The target is ubiquitin from Sporosarcina, with the sequence: MYVEVTIDVKKYGAEEFDLRLSDLHTLKKLIDIAWQVRSISEKQREGHWIRVVNKNKAYPGYLTLAECGITTGDRVEVM

The starting antibody Fv, numbered sequentially along its heavy (H:) and light (L:) chains, is: VH: QVQLQQSGPELVRPGVSVKISCKGSGYTSTEDYYHWVKQSHAESLEWIGVIKADGSFVNYNQKFKDKATMTVDISSSTAYLELARLTSEDSAIYYCARMLFGTDYFSYWGQGTLVTVSS VL: DIVMTQTPKFLLVSAGDKVTITCKASQSIDGDVTWYQQKPGQSPKLLIYYASNRYAGVPDRFTGSGYGTDFTFTISTVQAEDLAVYFCQQVEGTPLTFGGGTKVEIK

Computed backbone of the complex, before any changes:
């Protein structure tokens, strides 16, 4: 299933953006896309954790969006 | 400083269930995750699943979804693994491991619980 | 599932030898490999994370390298206390999976 989420990369000095992707992708893949879209040069932090801001829940990068219950309209912060 | 103490060995007949405990002590956080790992023999480690220490999230290896149930008791800092309808194929050492918030590796491991299912 | 193919299964070496263990992933996992040591009668112990980072307190004779599908774990000068089974683990995706292990014995 495709979902549309807001990606917050403010900790890395980059503007947020909206992304539409399959919820079968891992959170690490989501982070990889964010690095490409925003040309972030910093190394990704270990564990590739994200926080679902509107739900206040954090997850490691090896889980999929579907496994974390991430749906359209969620705001995800790269930690 | 984190220590994980597992319950003692189990010798059981086929068809029964067992519940293994894993008590955490030292610095612990409900943001951490417990993982459970099965070791059938010296060269066979299988990931059973993960449960958040606050009990709000579980994810199972599909191979174990009908065999294993993971729970936590926040007040005692104890994770549990229940194994249902045991067969000889379930005979193994079962480990709990703690994954600290912000990491993806298993920093602390319990001593293991030997489960022996008589044939 | 991502399959981790670990070789060799067994090594008999002398103290002071270099030990090399490899893991090959069935798909790219970037650097998402973790290495564990399990001494006889003990639980696994974390040595290396994200392919090449030594965990706190791990001696520098233990190193890891690799990216993508091919990963290497090395003990530069093996000690008698390094007698153990060594496992790789991928942490790229669920289910998390382990290599089949490498038993290292010291003669």

All structures and effects described here come from computation, with none measured experimentally.

The mutant H:Y33R/H:D104Q/L:D30Q has much weaker predicted binding than the starting sequence. In CDR-H1, arginine keeps the tyrosine's contacts with target residues W49 and A58 (target residues carry no prefix) but leaves P60. H:Q104 adds a hydrogen bond to the G47 backbone, and the K28 salt bridge passes from L:D30 to L:D32. Elsewhere, hydrogen bonds from H:H35 to Y62 and H:Y105 to E46 disappear.

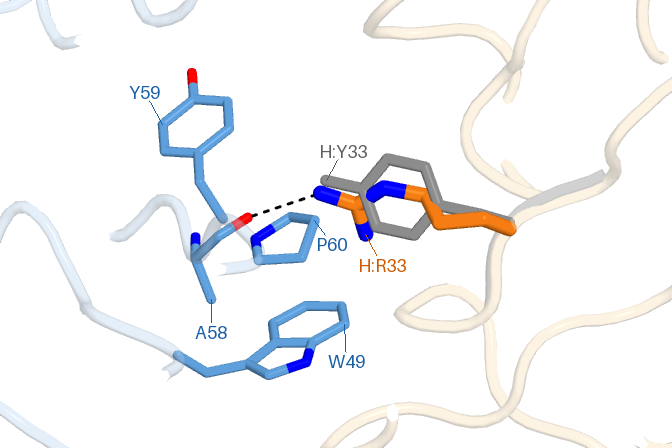
H:Y33R is shown near W49, A58 and P60, with the old side chain gray, the new one orange and target residues blue. Only one of the repeated predictions is pictured each time, with dashes for its possible hydrogen bonds; some don't hold up in repeat predictions, and the text doesn't count them.

H:M99F/H:F101D, in CDR-H3, also greatly reduces predicted binding. Originally, H:M99 lies against W49, P60 and Y62, and H:F101 against W49, A58 and M79. The mutant cannot be placed reliably, so crowding by the new ring and a charge on this nonpolar surface are only possible explanations.

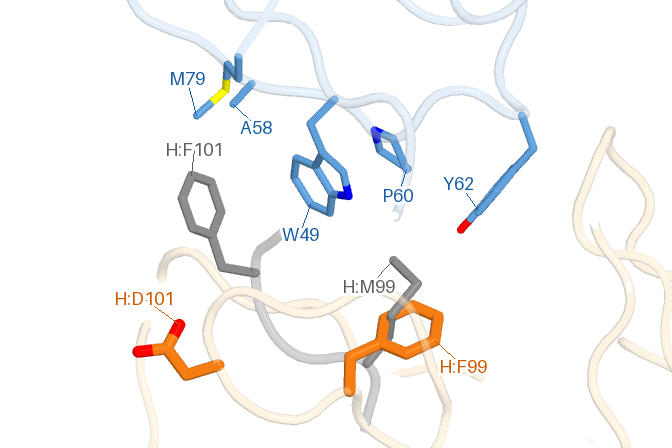
H:M99F/H:F101D is overlaid on the earlier pose beside W49, A58, P60, Y62 and M79.

With H:M99Q/L:V91T/L:G93R, predicted affinity is much higher. Glutamine trades methionine's broader packing for contact focused on Y62, including a hydrogen bond. In CDR-L3, arginine reaches T26 and bonds to the L24 backbone, neighbouring L:T94 gains a main-chain hydrogen bond with Y62, and L:T91 remains peripheral. The new bonds plausibly help, although no single mutation can be credited. This mutant becomes the parent sequence.

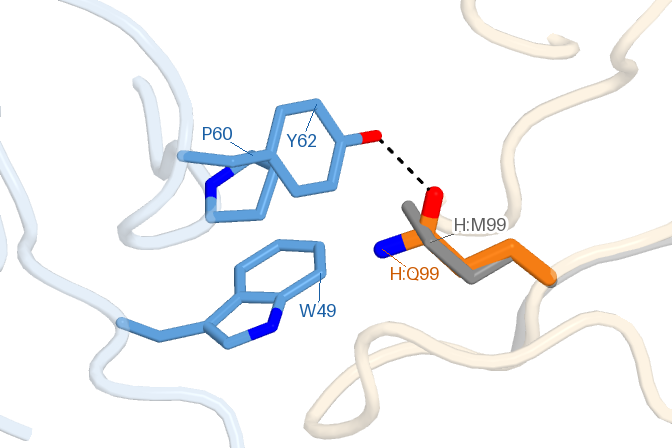
H:M99Q is shown with W49, P60 and Y62.

H:Q99F/H:T103L/L:R93T ranks far below the new parent sequence. It replaces the side chains that bond to Y62 and L24, along with a CDR-H3 residue whose backbone bonds to W49. As with the earlier mutant containing H:F99, no dependable binding geometry emerges.

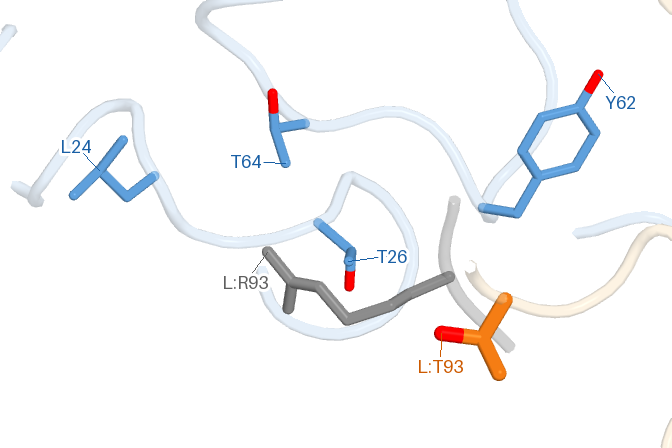
L:R93T appears beside L24, T26, Y62 and T64.

H:Y33Q/H:K52T/L:Y50L leaves predicted binding about unchanged. Glutamine still covers W49 and P60, and the CDR-L2 leucine meets E46 and H48, but the tyrosines' bonds to the A58 and G47 backbones are gone. H:T52 contributes little contact. New salt bridges, H:E31 to R51 and H:D54 to K57, may compensate.

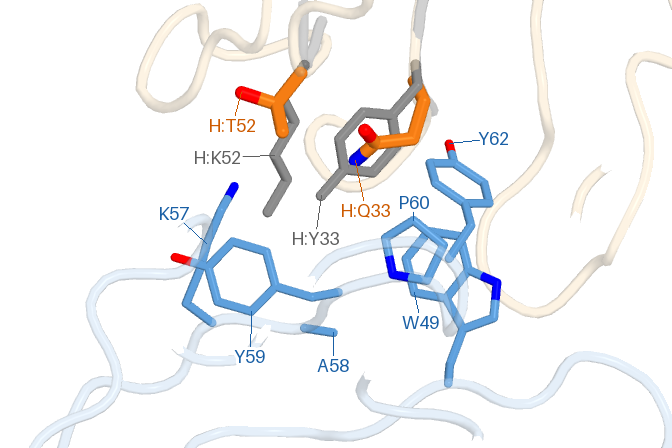
H:Y33Q/H:K52T is drawn with W49, K57, A58 and P60.

For H:Y33H/H:Q99T/L:R93K, predicted affinity is much lower. Histidine retains W49 but loses P60 and A58, while lysine retains T26 without bonding to L24. Threonine, shorter than glutamine, apparently cannot reach Y62, which also loses its bond to H:H35. Similar polarity or charge need not preserve hydrogen-bond geometry.

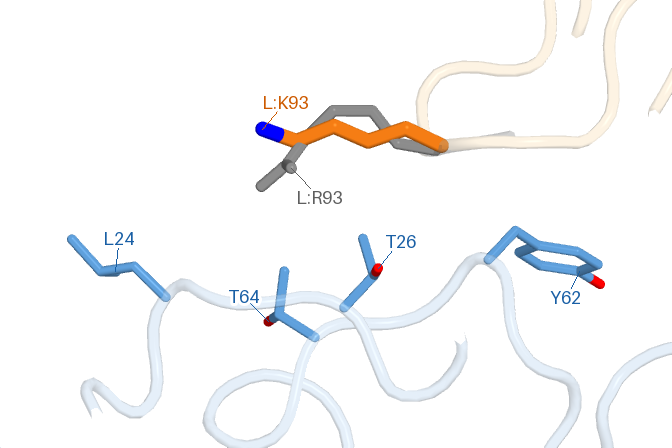
L:R93K is shown near L24, T26, Y62 and T64.

L:D30Y/L:E92Y ranks about level with the parent sequence. In CDR-L1, aspartate pairs with K28 but lies near the like charge of target D32. Tyrosine instead rests on D32 and bonds to K29, while L:Y92 settles against T26 and K28. These gains may balance the lost salt bridge.

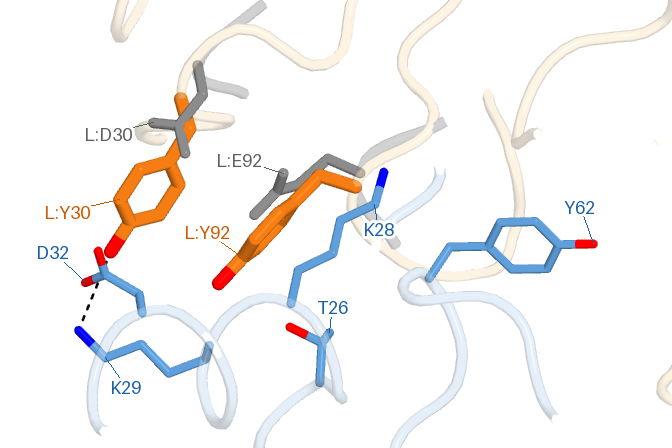
L:D30Y/L:E92Y appears with T26, K28, K29 and D32.

Predicted binding is essentially unchanged by L:D30G/L:Y49H. Glycine removes both the attraction to K28 and the repulsion from D32, while the framework histidine gains a hydrogen bond to E46. The L:D30 salt bridge again seems replaceable.

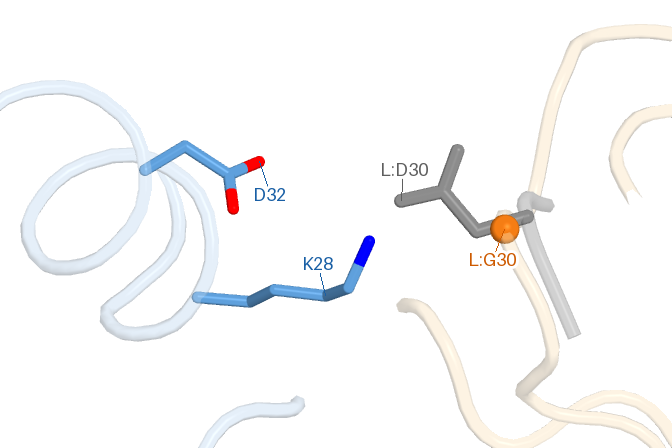
L:D30G is drawn beside K28 and D32.

H:Y33F/L:Y50F makes no appreciable difference to predicted affinity. Removing the hydroxyls eliminates hydrogen bonds to the A58 and G47 backbones. H:F33 still lies against W49 and P60, whereas L:F50 leaves E46 and only grazes H48. Neither bond appears essential.

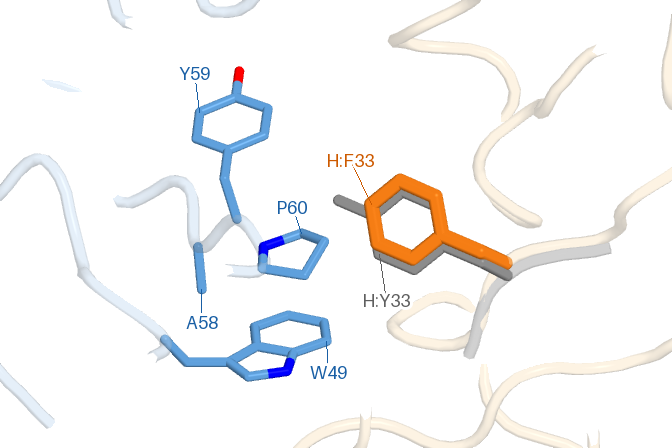
H:Y33F is shown with W49, A58, Y59 and P60.

With H:G102S/L:D32S, predicted binding stays much the same. The CDR-H3 serine, like glycine, merely skirts E46, G47 and W49. The CDR-L1 serine gives up most contact with K28, suggesting that this packing contributes little.

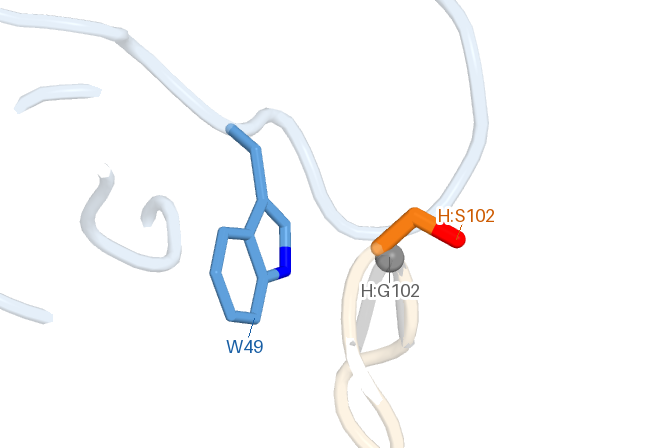
H:G102S appears next to W49.

H:Y33F/L:Y49T improves predicted binding and becomes the parent sequence. Phenylalanine keeps the W49 and P60 packing without the A58 bond. The framework threonine loses a marginal contact with E46, and L:E92 now lies against K28. Because H:Y33F was neutral alongside L:Y50F, the accompanying mutation seems to matter, but the contacts do not clearly explain the gain.

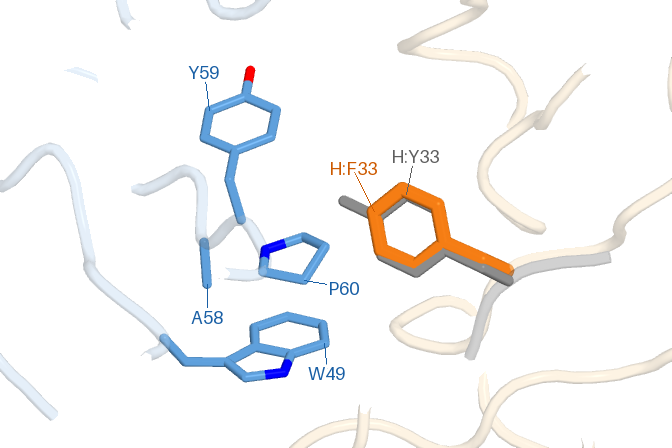
H:Y33F is drawn against W49, A58, Y59 and P60.

H:F33V/H:N59T/H:T103N ranks roughly equal to this parent sequence. Valine surrenders most of the ring's packing, the CDR-H2 threonine bonds to E67, and H:N103 preserves the bond to W49, which uses the binder's backbone. Added links from H:K52 to A58 and L:D32 to K28 may help offset the lost packing.

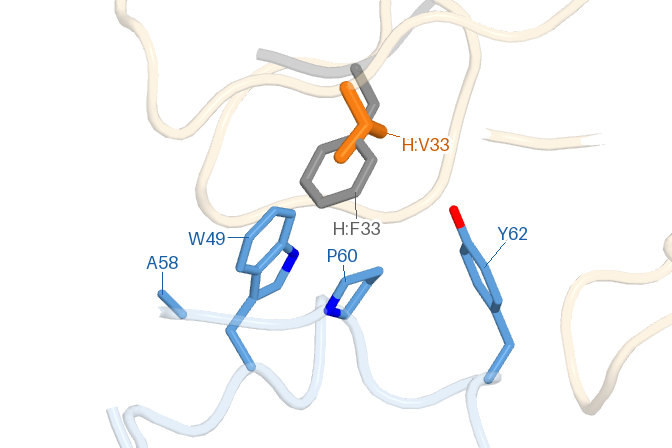
H:F33V is shown near W49, A58, P60 and Y62.

Predicted affinity holds about steady with H:E31P/L:D32L/L:Y50W. Proline stays at the margin in CDR-H1, and leucine maintains contact with K28. Tryptophan spreads across K43, R45, E46 and H48, but the bonds from L:Y50 to G47 and L:N53 to E46 vanish, perhaps cancelling the benefit of a larger ring.

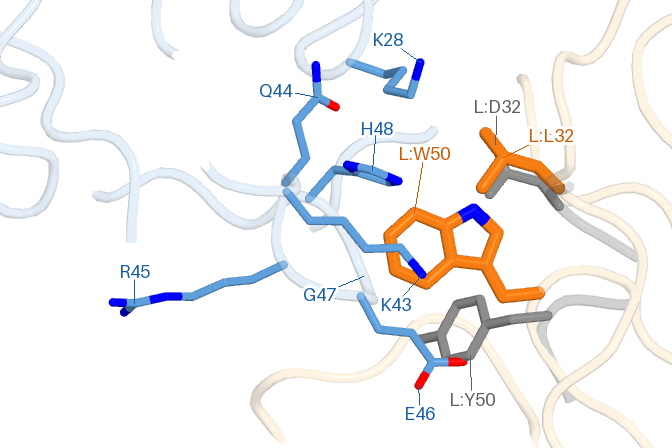
L:D32L/L:Y50W appears with K28 and the target segment K43 to H48.

H:E31D/H:K52T has little effect on predicted binding. Either acid at H:31 only brushes W49, and the CDR-H2 threonine loses the lysine's faint contacts with K57 and A58. Both positions appear peripheral here.

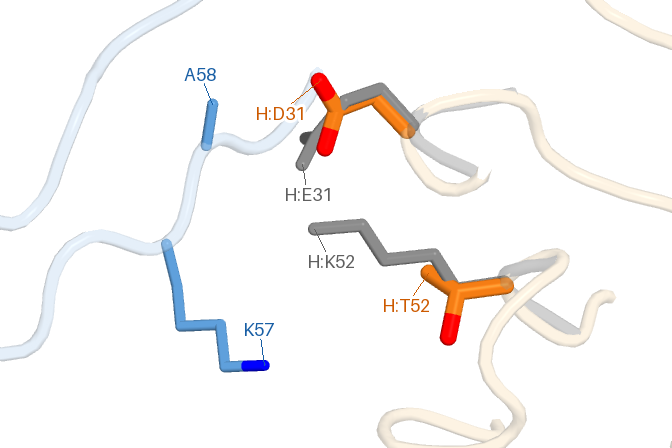
H:E31D/H:K52T is drawn with K57 and A58.

H:F101G/H:D104I makes predicted binding much weaker. Isoleucine retains the aspartate's contacts with G47 and Y62, but glycine removes the ring covering W49, A58 and M79, and H:F57 loses Y59. Uncovering the nonpolar patch is a likely cause, consistent with the mutant containing H:F101D, though neither isolates this position.

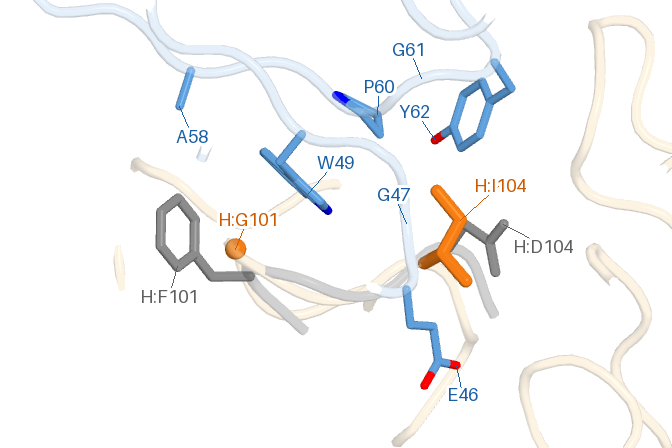
H:F101G/H:D104I is shown beside G47, W49, A58 and Y62.

Predicted binding is sharply reduced for H:V50S/L:N53Q/L:L96E. Serine withdraws from the edge of Y62, and the CDR-L2 glutamine loses the bond to E46. In CDR-L3, glutamate replaces leucine against the Y62 ring, where burying a charge is probably costly. The bond from H:H35 to Y62 is also lost.

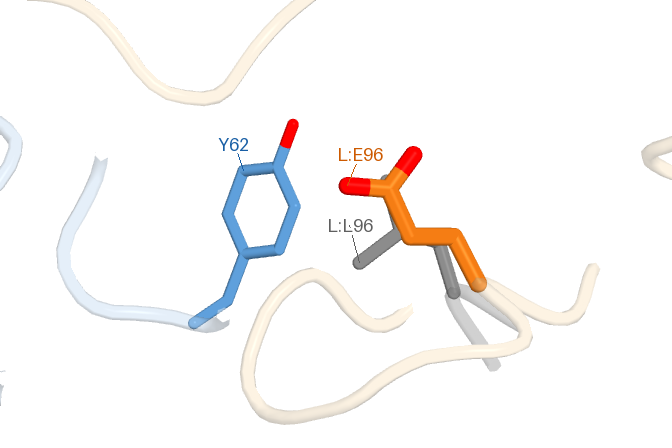
L:L96E appears next to Y62.

H:G102D/L:D30Y lowers predicted affinity. Aspartate forms a salt bridge with R45, while tyrosine touches K28 and L:D32 takes over the charge pairing. However, H:F101 loses A58 and L:E92 loses K28. Since mutants containing L:D30Y or H:G102S were tolerated, aspartate may be unsettling CDR-H3, although the backgrounds differ.

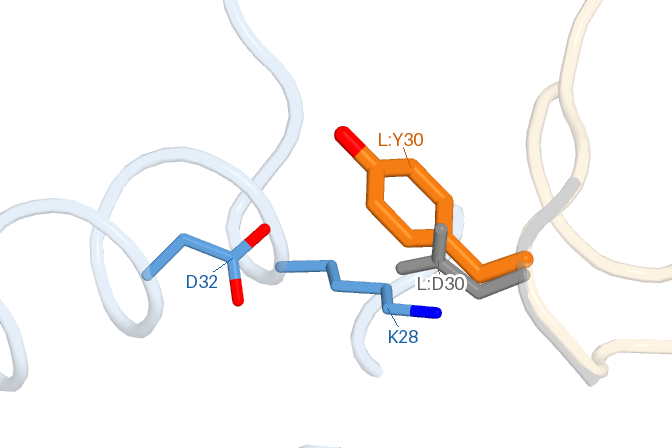
L:D30Y is drawn near K28 and D32.

L:Y50H/L:R93Y/L:L96W ranks far lower than the parent sequence. Histidine and tyrosine keep contact with E46 and T26, respectively, but the bonds to the G47 and L24 backbones disappear. Tryptophan still meets Y62, yet H:H35 again loses its bond there, possibly because the larger ring disturbs the fit.

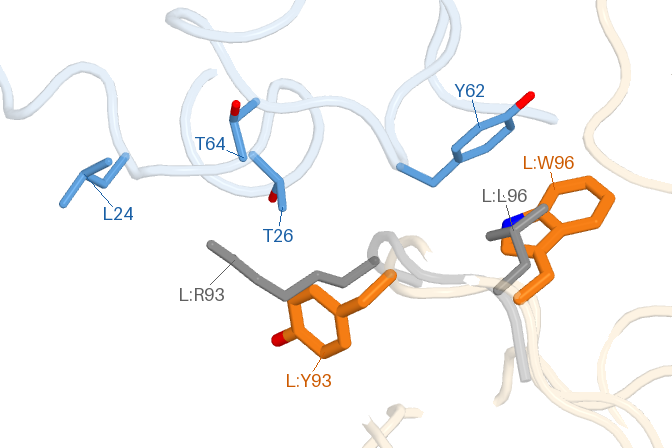
L:R93Y/L:L96W is shown with L24, T26, Y62 and T64.

The best design overall carries H:Y33F/H:M99Q/L:Y49T/L:V91T/L:G93R and has much stronger predicted binding than the start: VH: QVQLQQSGPELVRPGVSVKISCKGSGYTSTEDFYHWVKQSHAESLEWIGVIKADGSFVNYNQKFKDKATMTVDISSSTAYLELARLTSEDSAIYYCARQLFGTDYFSYWGQGTLVTVSS VL: DIVMTQTPKFLLVSAGDKVTITCKASQSIDGDVTWYQQKPGQSPKLLITYASNRYAGVPDRFTGSGYGTDFTFTISTVQAEDLAVYFCQQTERTPLTFGGGTKVEIK

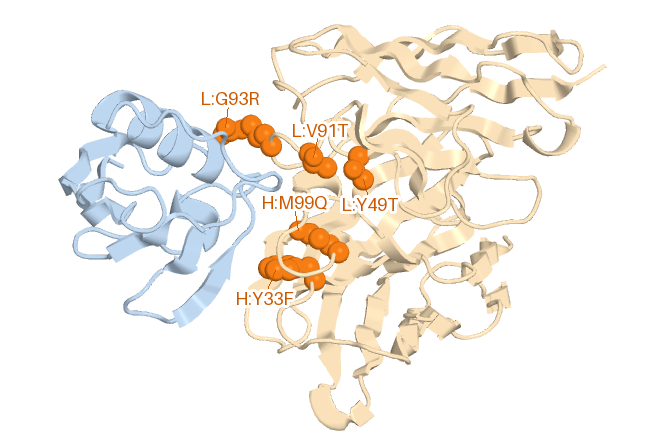
The final complex shows the target in pale blue and the binder in pale orange, with mutated side chains as orange spheres.

The predictions favor a binder that surrounds Y62 with hydrogen bonds from H:H35, H:Q99 and the L:T94 backbone, supported by a medium-sized nonpolar side chain at L:96. Every mutant seen to lose the H:H35 bond ranks far lower. They also favor an aromatic ring at H:101 over W49, A58 and M79, and arginine at L:93 reaching the L24 backbone. Phenylalanine at H:33 suits W49 and P60, although tyrosine, glutamine and valine are tolerated in some combinations.

The contacts around K28 and E46 accept more varied side chains, and an added salt bridge does not ensure higher predicted affinity. Judging from mutations made in combination, the choices to avoid are arginine or histidine at H:33, phenylalanine or threonine at H:99, glycine or aspartate at H:101, aspartate at H:102, replacement of L:R93, and glutamate or tryptophan at L:96.